A binder for this site on a Pseudomonas DUF294 domain-containing protein faced a mixed chemical problem: leucines lay among long, positively charged arginines, beside an N-terminal loop with polar backbone groups to satisfy. All structures and outcomes here were computed, not measured.

Target sequence: MLARKNGEKATLDLKVQGLTPFVDGARLLALANGIGAINTLERLRQLVSKQVIEPLDGAAYEEAYHFIQQTRMQQHQRQTRENQPYSNRVDPDSLNHLDRRILRESLRQAQRLQSSLALRYQL

Starting antibody Fv: VH: EVQLVESGGGLVQPGGSLRLSCAASGFYIDFKAMHWVRQAPGKGLEWVASISILTDSTSYADSVKGRFTISADTSKNTAYLQMNSLRAEDTAVYYCARDMRIYLDDSDEPSGSDYWGQGTLVTVSS VL: DIQMTQSPSSLSASVGDRVTITCRASQSIGDNLAWYQQKPGKAPKLLIYSADTLESGVPSRFSGSRSGTDFTLTISSLQPEDFATYYCQQNYNSLIYTFGQGTKVEIK

Predicted starting complex, target first:
Amino acid sequence: MLARKNGEKATLDLKVQGLTPFVDGARLLALANGIGAINTLERLRQLVSKQVIEPLDGAAYEEAYHFIQQTRMQQHQRQTRENQPYSNRVDPDSLNHLDRRILRESLRQAQRLQSSLALRYQL
Amino acid sequence: EVQLVESGGGLVQPGGSLRLSCAASGFYIDFKAMHWVRQAPGKGLEWVASISILTDSTSYADSVKGRFTISADTSKNTAYLQMNSLRAEDTAVYYCARDMRIYLDDSDEPSGSDYWGQGTLVTVSS
Amino acid sequence: DIQMTQSPSSLSASVGDRVTITCRASQSIGDNLAWYQQKPGKAPKLLIYSADTLESGVPSRFSGSRSGTDFTLTISSLQPEDFATYYCQQNYNSLIYTFGQGTKVEIK
Repeated sequence: MLARKNGEKATLDLKVQGLTPFVDGARLLALANGIGAINTLERLRQLVSKQVIEPLDGAAYEEAYHFIQQTRMQQHQRQTRENQPYSNRVDPDSLNHLDRRILRESLRQAQRLQSSLALRYQL
Repeated sequence: EVQLVESGGGLVQPGGSLRLSCAASGFYIDFKAMHWVRQAPGKGLEWVASISILTDSTSYADSVKGRFTISADTSKNTAYLQMNSLRAEDTAVYYCARDMRIYLDDSDEPSGSDYWGQGTLVTVSS
Repeated sequence: DIQMTQSPSSLSASVGDRVTITCRASQSIGDNLAWYQQKPGKAPKLLIYSADTLESGVPSRFSGSRSGTDFTLTISSLQPEDFATYYCQQNYNSLIYTFGQGTKVEIK
């Protein structure tokens, strides 16, 4: 059984639910378009350059990816300070109002990319 | 402490409108699915509408489509149900409830309504 | 739409009895089923989610199980506070709920 246990507060897996859509989407599009770069952000930039991704969408994906990574790193730093087990999960209620809004929009970008690829490749 | 408090119920004539509110405290609705469920007097539970704020998605029972609109305002941490063209069969106690999981699309995370409000009565009668 | 057929609609039982309530889904929903308890004049209370997982604070005399599209709520030894109406609810799609019609458990 699953991401939640009795008494445990619901959390987001920033790697699986946040980052993986960008990593997998950029890889799929890069391979389909002959892009040899392996870094996710570099793949996104080259996809924009080749007009595979619209510039505004590419900028939004890059900003979302970066914010989710920053949030994940901040969680790891906190876990290290507090001697807690390593986890990619965050409690969104622990974020301030601005960061909750930005995280929500960042996750919407991940879902938009994932949905656009599912439609394009009938996945 | 998680709480959901419904308000806005009352007596309304057929064809009228009401707006229900569900004020949340103890959590932020930003990443939750929120539901409206109604119960006519002496009857069972009937799902009415749902919203996921994260995905900006809504859904409605066939009995209310086109008449009811679910919405949310994250700055007030409140979900709403706008009810138009009300009918006698809409008479019920209306509950709001939250989904226990943080809604992300095709997740395998467990789901269910772990917190409910106390309900607000809507009576549609001449 | 997914239909949930709950049975029985009511039953009478004594304290200490083993009580079994069933729901059948009209299609496969995996383990995406929750059970709720409702007492008169109160909001429903979540008992079980994911077909067989007890919500925090729910007594261990409650259990849930699945066999295919058939779901069962069992109360192993009925207590006075368990006289209530019970509902199953599918949540296969997290934005669409369907409740069973309910099972009223009454004192015999």

HC and LC denote the antibody's heavy and light chains, each numbered sequentially. In the starting model, HC F31 sat among target L12, P92, L103, L107, R100 and R104. HC Y28 lay against target D93 and R100, and HC D30 formed a salt bridge with that arginine. Each variant was made from the template, the best design up to that point.

The first variant, HC I to V at position 53 and I to L at position 102, was expected to lower affinity sharply. HC I53 had rested on target R104 and made a backbone hydrogen bond to target R108, while HC I102 had covered target A10, T11, L12 and P92. Although both substitutions were conservative, the variant could not be placed reliably, and neither could be blamed alone.

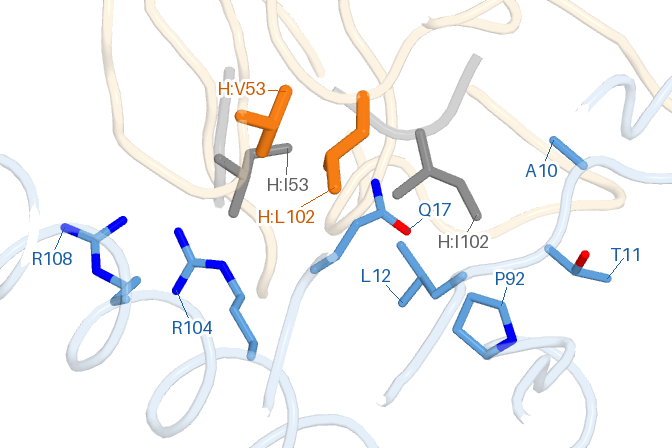
HC I to V at position 53 and I to L at position 102, old side chains gray and new ones orange, with target L12, P92, R104 and R108 in blue. In every panel, a dashed line is a polar contact in that particular model; only those that persist from model to model count as bonds in the text.

Between the template and a variant with HC F to Y at position 27 and D to S at position 30, plus LC Y to E at position 49 and L to D at position 54, the better predicted binder was the template, by far. Serine could not keep HC D30's salt bridge to target R100, one possible cause. The other three residues had only grazed the target, and no dependable complex emerged.

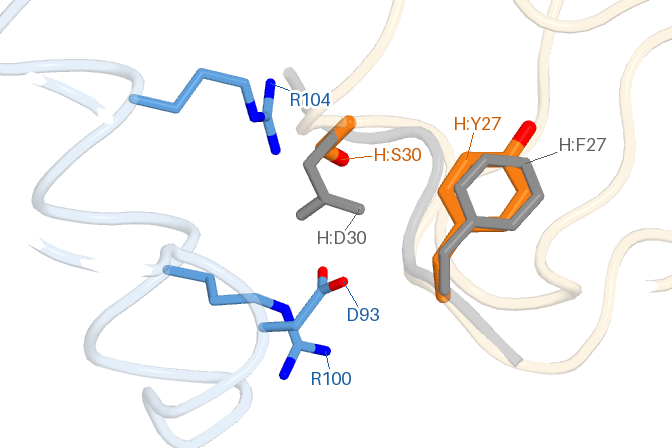
HC D to S at position 30 and F to Y at position 27, overlaid on the template's pose near target D93, R100 and R104.

Against the template, HC K to R at position 32 and I to L at position 102, with LC E to Q at position 55 and I to P at position 96, were predicted to make a better binder. HC L102 kept target A10, T11 and L12 but let go of P92, and HC Y103 settled against target Q17. Target R4 traded HC D114's salt bridge and HC M100's packing for a backbone hydrogen bond with HC M100 and packing with HC P110. This rearrangement of CDR-H3 contacts may have helped, though no single substitution could be credited. All four entered the template.

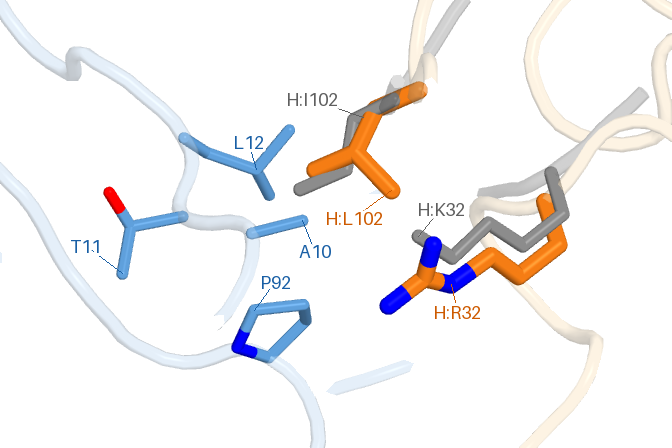
HC I to L at position 102 and K to R at position 32, with target A10, T11, L12 and P92.

For HC L to I at position 54, modelled binding was lower. The backbone hydrogen bond to target R108 survived, but contact with target R104 and L107 disappeared. Isoleucine branches closer to the backbone, so shape probably mattered here as well as hydrophobicity.

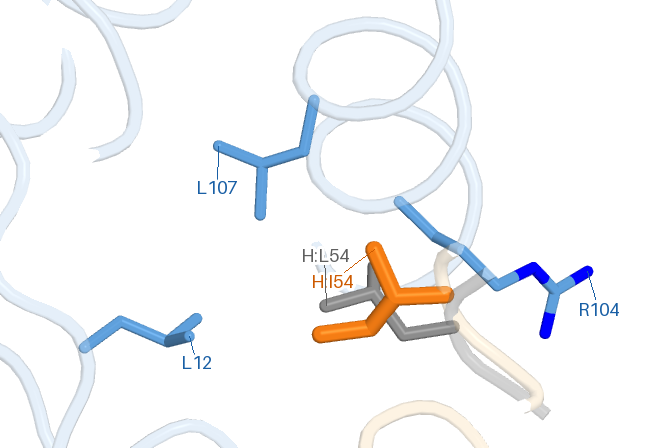
HC L to I at position 54, with target L12, R104 and L107.

Swapping HC Y to K at position 28 and L to Y at position 54 left a much weaker predicted binder. Lysine put a positive charge where a ring had lain against target R100, and tyrosine may have crowded the leucine's place beside target R104 and L107. Without a trustworthy pose, both explanations remained inferences.

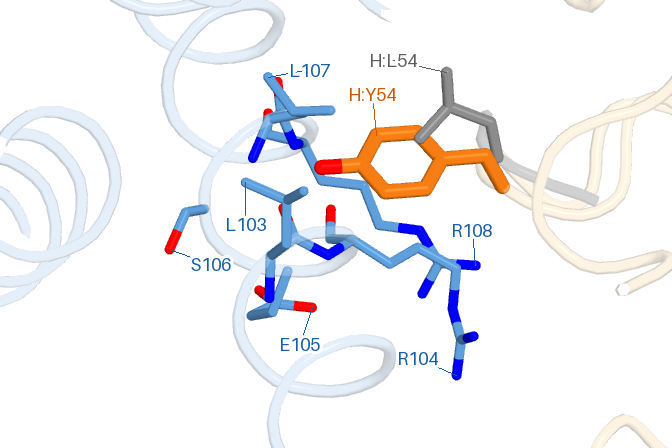
HC L to Y at position 54, superimposed on the template's pose near target R104, L107 and R108.

HC D to W at position 30, with LC Q to Y at position 55, was expected to reduce affinity greatly. HC D30 had by then bridged both target R100 and R104, whereas LC Q55 had made no lasting contact. Losing the carboxylate was the likelier cause, although the variant's placement was uncertain.

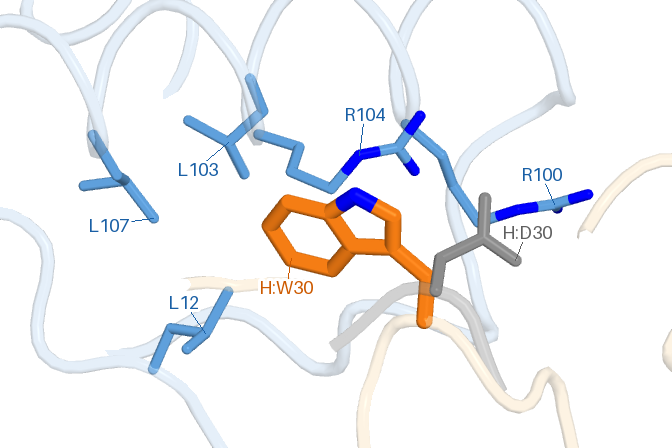
HC D to W at position 30, laid onto the template's pose near target R100 and R104.

Of the template and a variant with HC Y to W at position 28, L to Y at position 54, Y to H at position 103 and P to D at position 110, the predictions strongly preferred the template. The replaced residues had all touched the target, at D93 and R100, at R104 and L107, at Q17 and at R4 respectively. No convincing complex formed in the model, and their effects could not be separated.

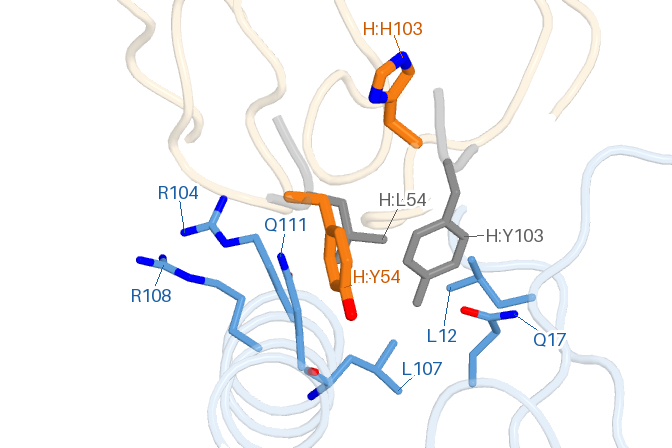
HC L to Y at position 54 and Y to H at position 103, with target Q17, R104 and L107.

Compared with the template, HC T to E at position 55 was predicted to give a poorer binder. Threonine had nestled against target Q111, which glutamate only brushed. HC I53 regained target R104, but packing was lost between HC D30 and target R100 and between HC F31 and target L107. The extra negative charge apparently did not repay the disturbed fit.

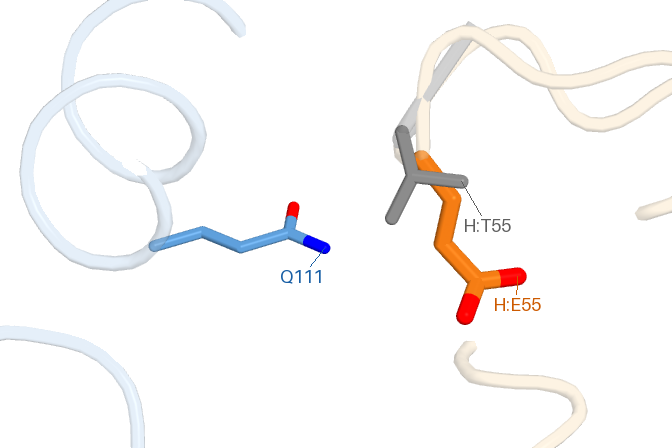
HC T to E at position 55, with target Q111.

For HC I to F at position 53 and Y to S at position 103, computed binding fell. HC F53 retained the backbone hydrogen bond to target R108, but the small serine no longer reached target Q17. HC F31 also lost target L107, and HC L54 lost target R104. These losses seemed to outweigh a new salt bridge between HC D56 and target R108.

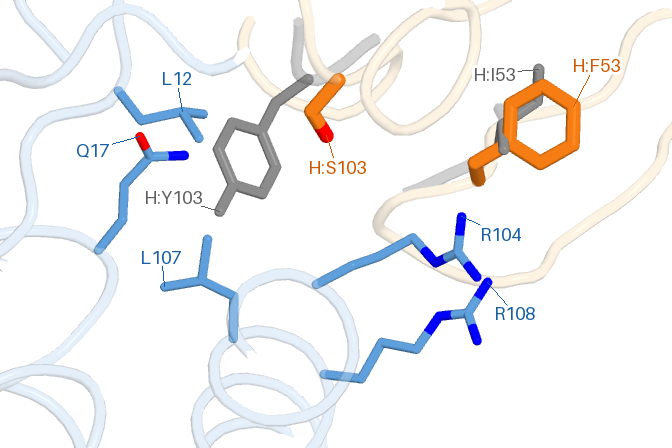
HC I to F at position 53 and Y to S at position 103, with target Q17, R104 and R108.

Exchanging HC D to S at position 108 and LC N to Y at position 32 produced a stronger predicted binder. HC D108 had leaned on target M1, while serine lightly touched target A3 and R4. Neither residue at LC position 32 engaged the target consistently. The contacts did not explain the gain, and both substitutions were carried forward.

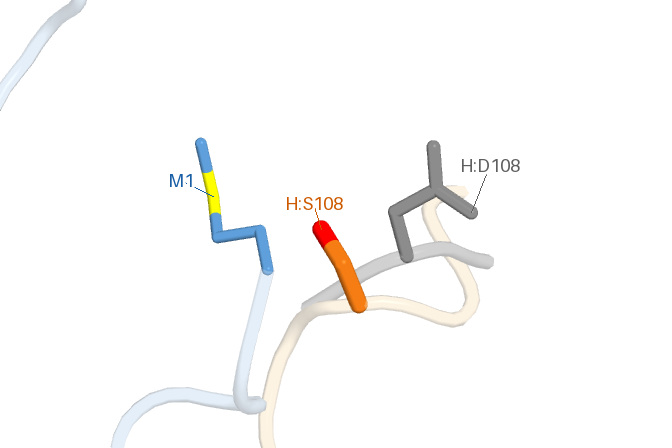
HC D to S at position 108, with target M1.

HC S to R at position 108 was expected to raise affinity. HC R108 packed against target A3 and formed a backbone-to-backbone hydrogen bond with it, while LC Y49's hydrogen bond shifted away from the backbone of target N6 but stayed on that residue. The long side chain plausibly helped seat CDR-H3 against the N-terminal loop, despite the site's positive charge. This variant became the template.

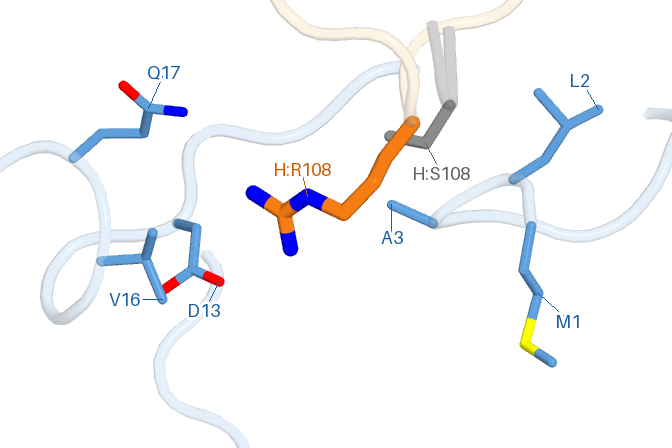
HC S to R at position 108, with target M1, L2 and A3.

Against that template, HC Y to R at position 103 was predicted to leave a poorer binder. Tyrosine had contacted target L12 and Q17, and arginine kept only Q17. HC R32 also came close to the like-charged target R4. As with serine here, the loss of the ring's packing was a likely cost.

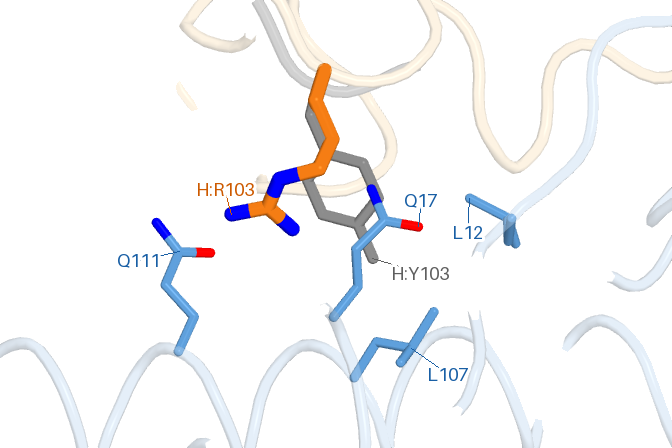
HC Y to R at position 103, with target L12 and Q17.

For HC F to Y at position 27, I to V at position 53, D to F at position 56 and R to Y at position 101, modelled binding was far lower. The first three positions kept their contacts, and the fourth lost only a faint touch on target R4. However, the pose shifted, separating HC R108 from target A3 and breaking HC D106's hydrogen bond to target Q17. Which substitution drove the shift was unclear.

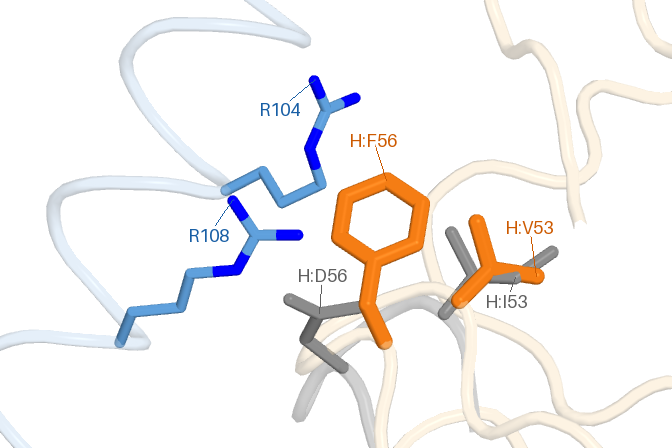
HC I to V at position 53 and D to F at position 56, with target R104 and R108.

Swapping HC R to K at position 32 and M to Q at position 100, along with LC N to D at position 93 and Y to L at position 97, left a far weaker predicted binder. HC M100 had made a backbone hydrogen bond to target R4, HC R32 had skimmed target A10, and the LC pair had no regular contact. The variant had no reliable pose, and the old contacts did little to explain so large a drop.

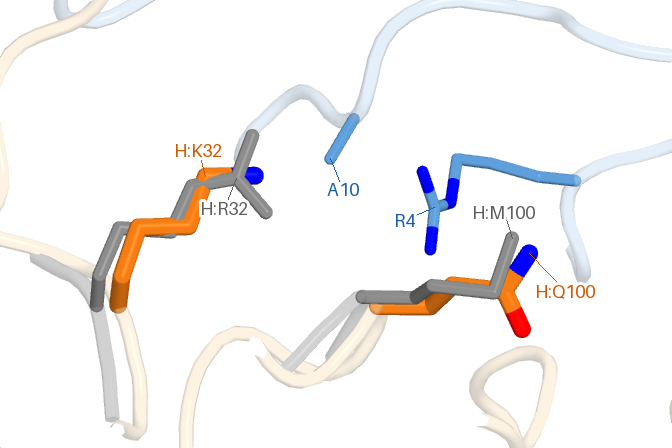
HC M to Q at position 100 and R to K at position 32, with target R4 and A10.

The best design was the variant that introduced HC R108, which also carried HC R32 and L102 and LC Y32, Q55 and P96. Its interface was modelled with confidence, and it was predicted to bind far better than the start.

Final sequence: VH: EVQLVESGGGLVQPGGSLRLSCAASGFYIDFRAMHWVRQAPGKGLEWVASISILTDSTSYADSVKGRFTISADTSKNTAYLQMNSLRAEDTAVYYCARDMRLYLDDSREPSGSDYWGQGTLVTVSS VL: DIQMTQSPSSLSASVGDRVTITCRASQSIGDYLAWYQQKPGKAPKLLIYSADTLQSGVPSRFSGSRSGTDFTLTISSLQPEDFATYYCQQNYNSLPYTFGQGTKVEIK

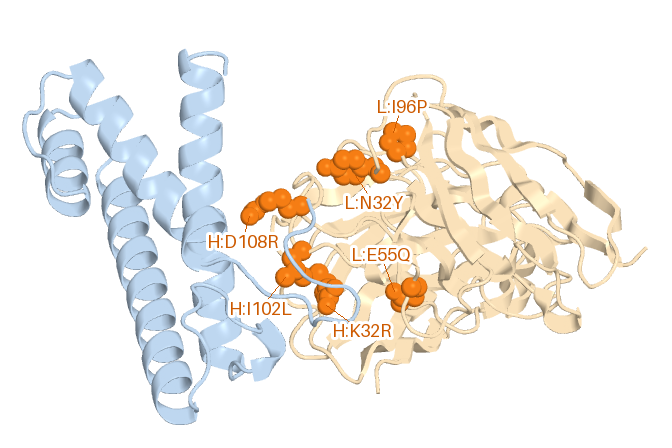
The final complex, with the target pale blue, the binder pale orange and side chains that differ from the start as orange spheres.

Overall, the predictions favored keeping aromatic HC Y28 and F31 against the target's helices and acidic HC D30 beside target R100 and R104, although none of these was varied alone. Single substitutions gave firmer support to leucine at HC 54 against target L107, threonine at HC 55, tyrosine at HC 103 across target L12 and Q17, and arginine at HC 108 against target A3. In the favored model, HC L102 covered target A10 to L12, HC M100, E109 and P110 held target R4, and LC Y49 met target N6. The predictions disfavored giving up packing for added charge, and every combination that removed HC D30, replaced HC Y28 or I53, or put tyrosine at HC 54.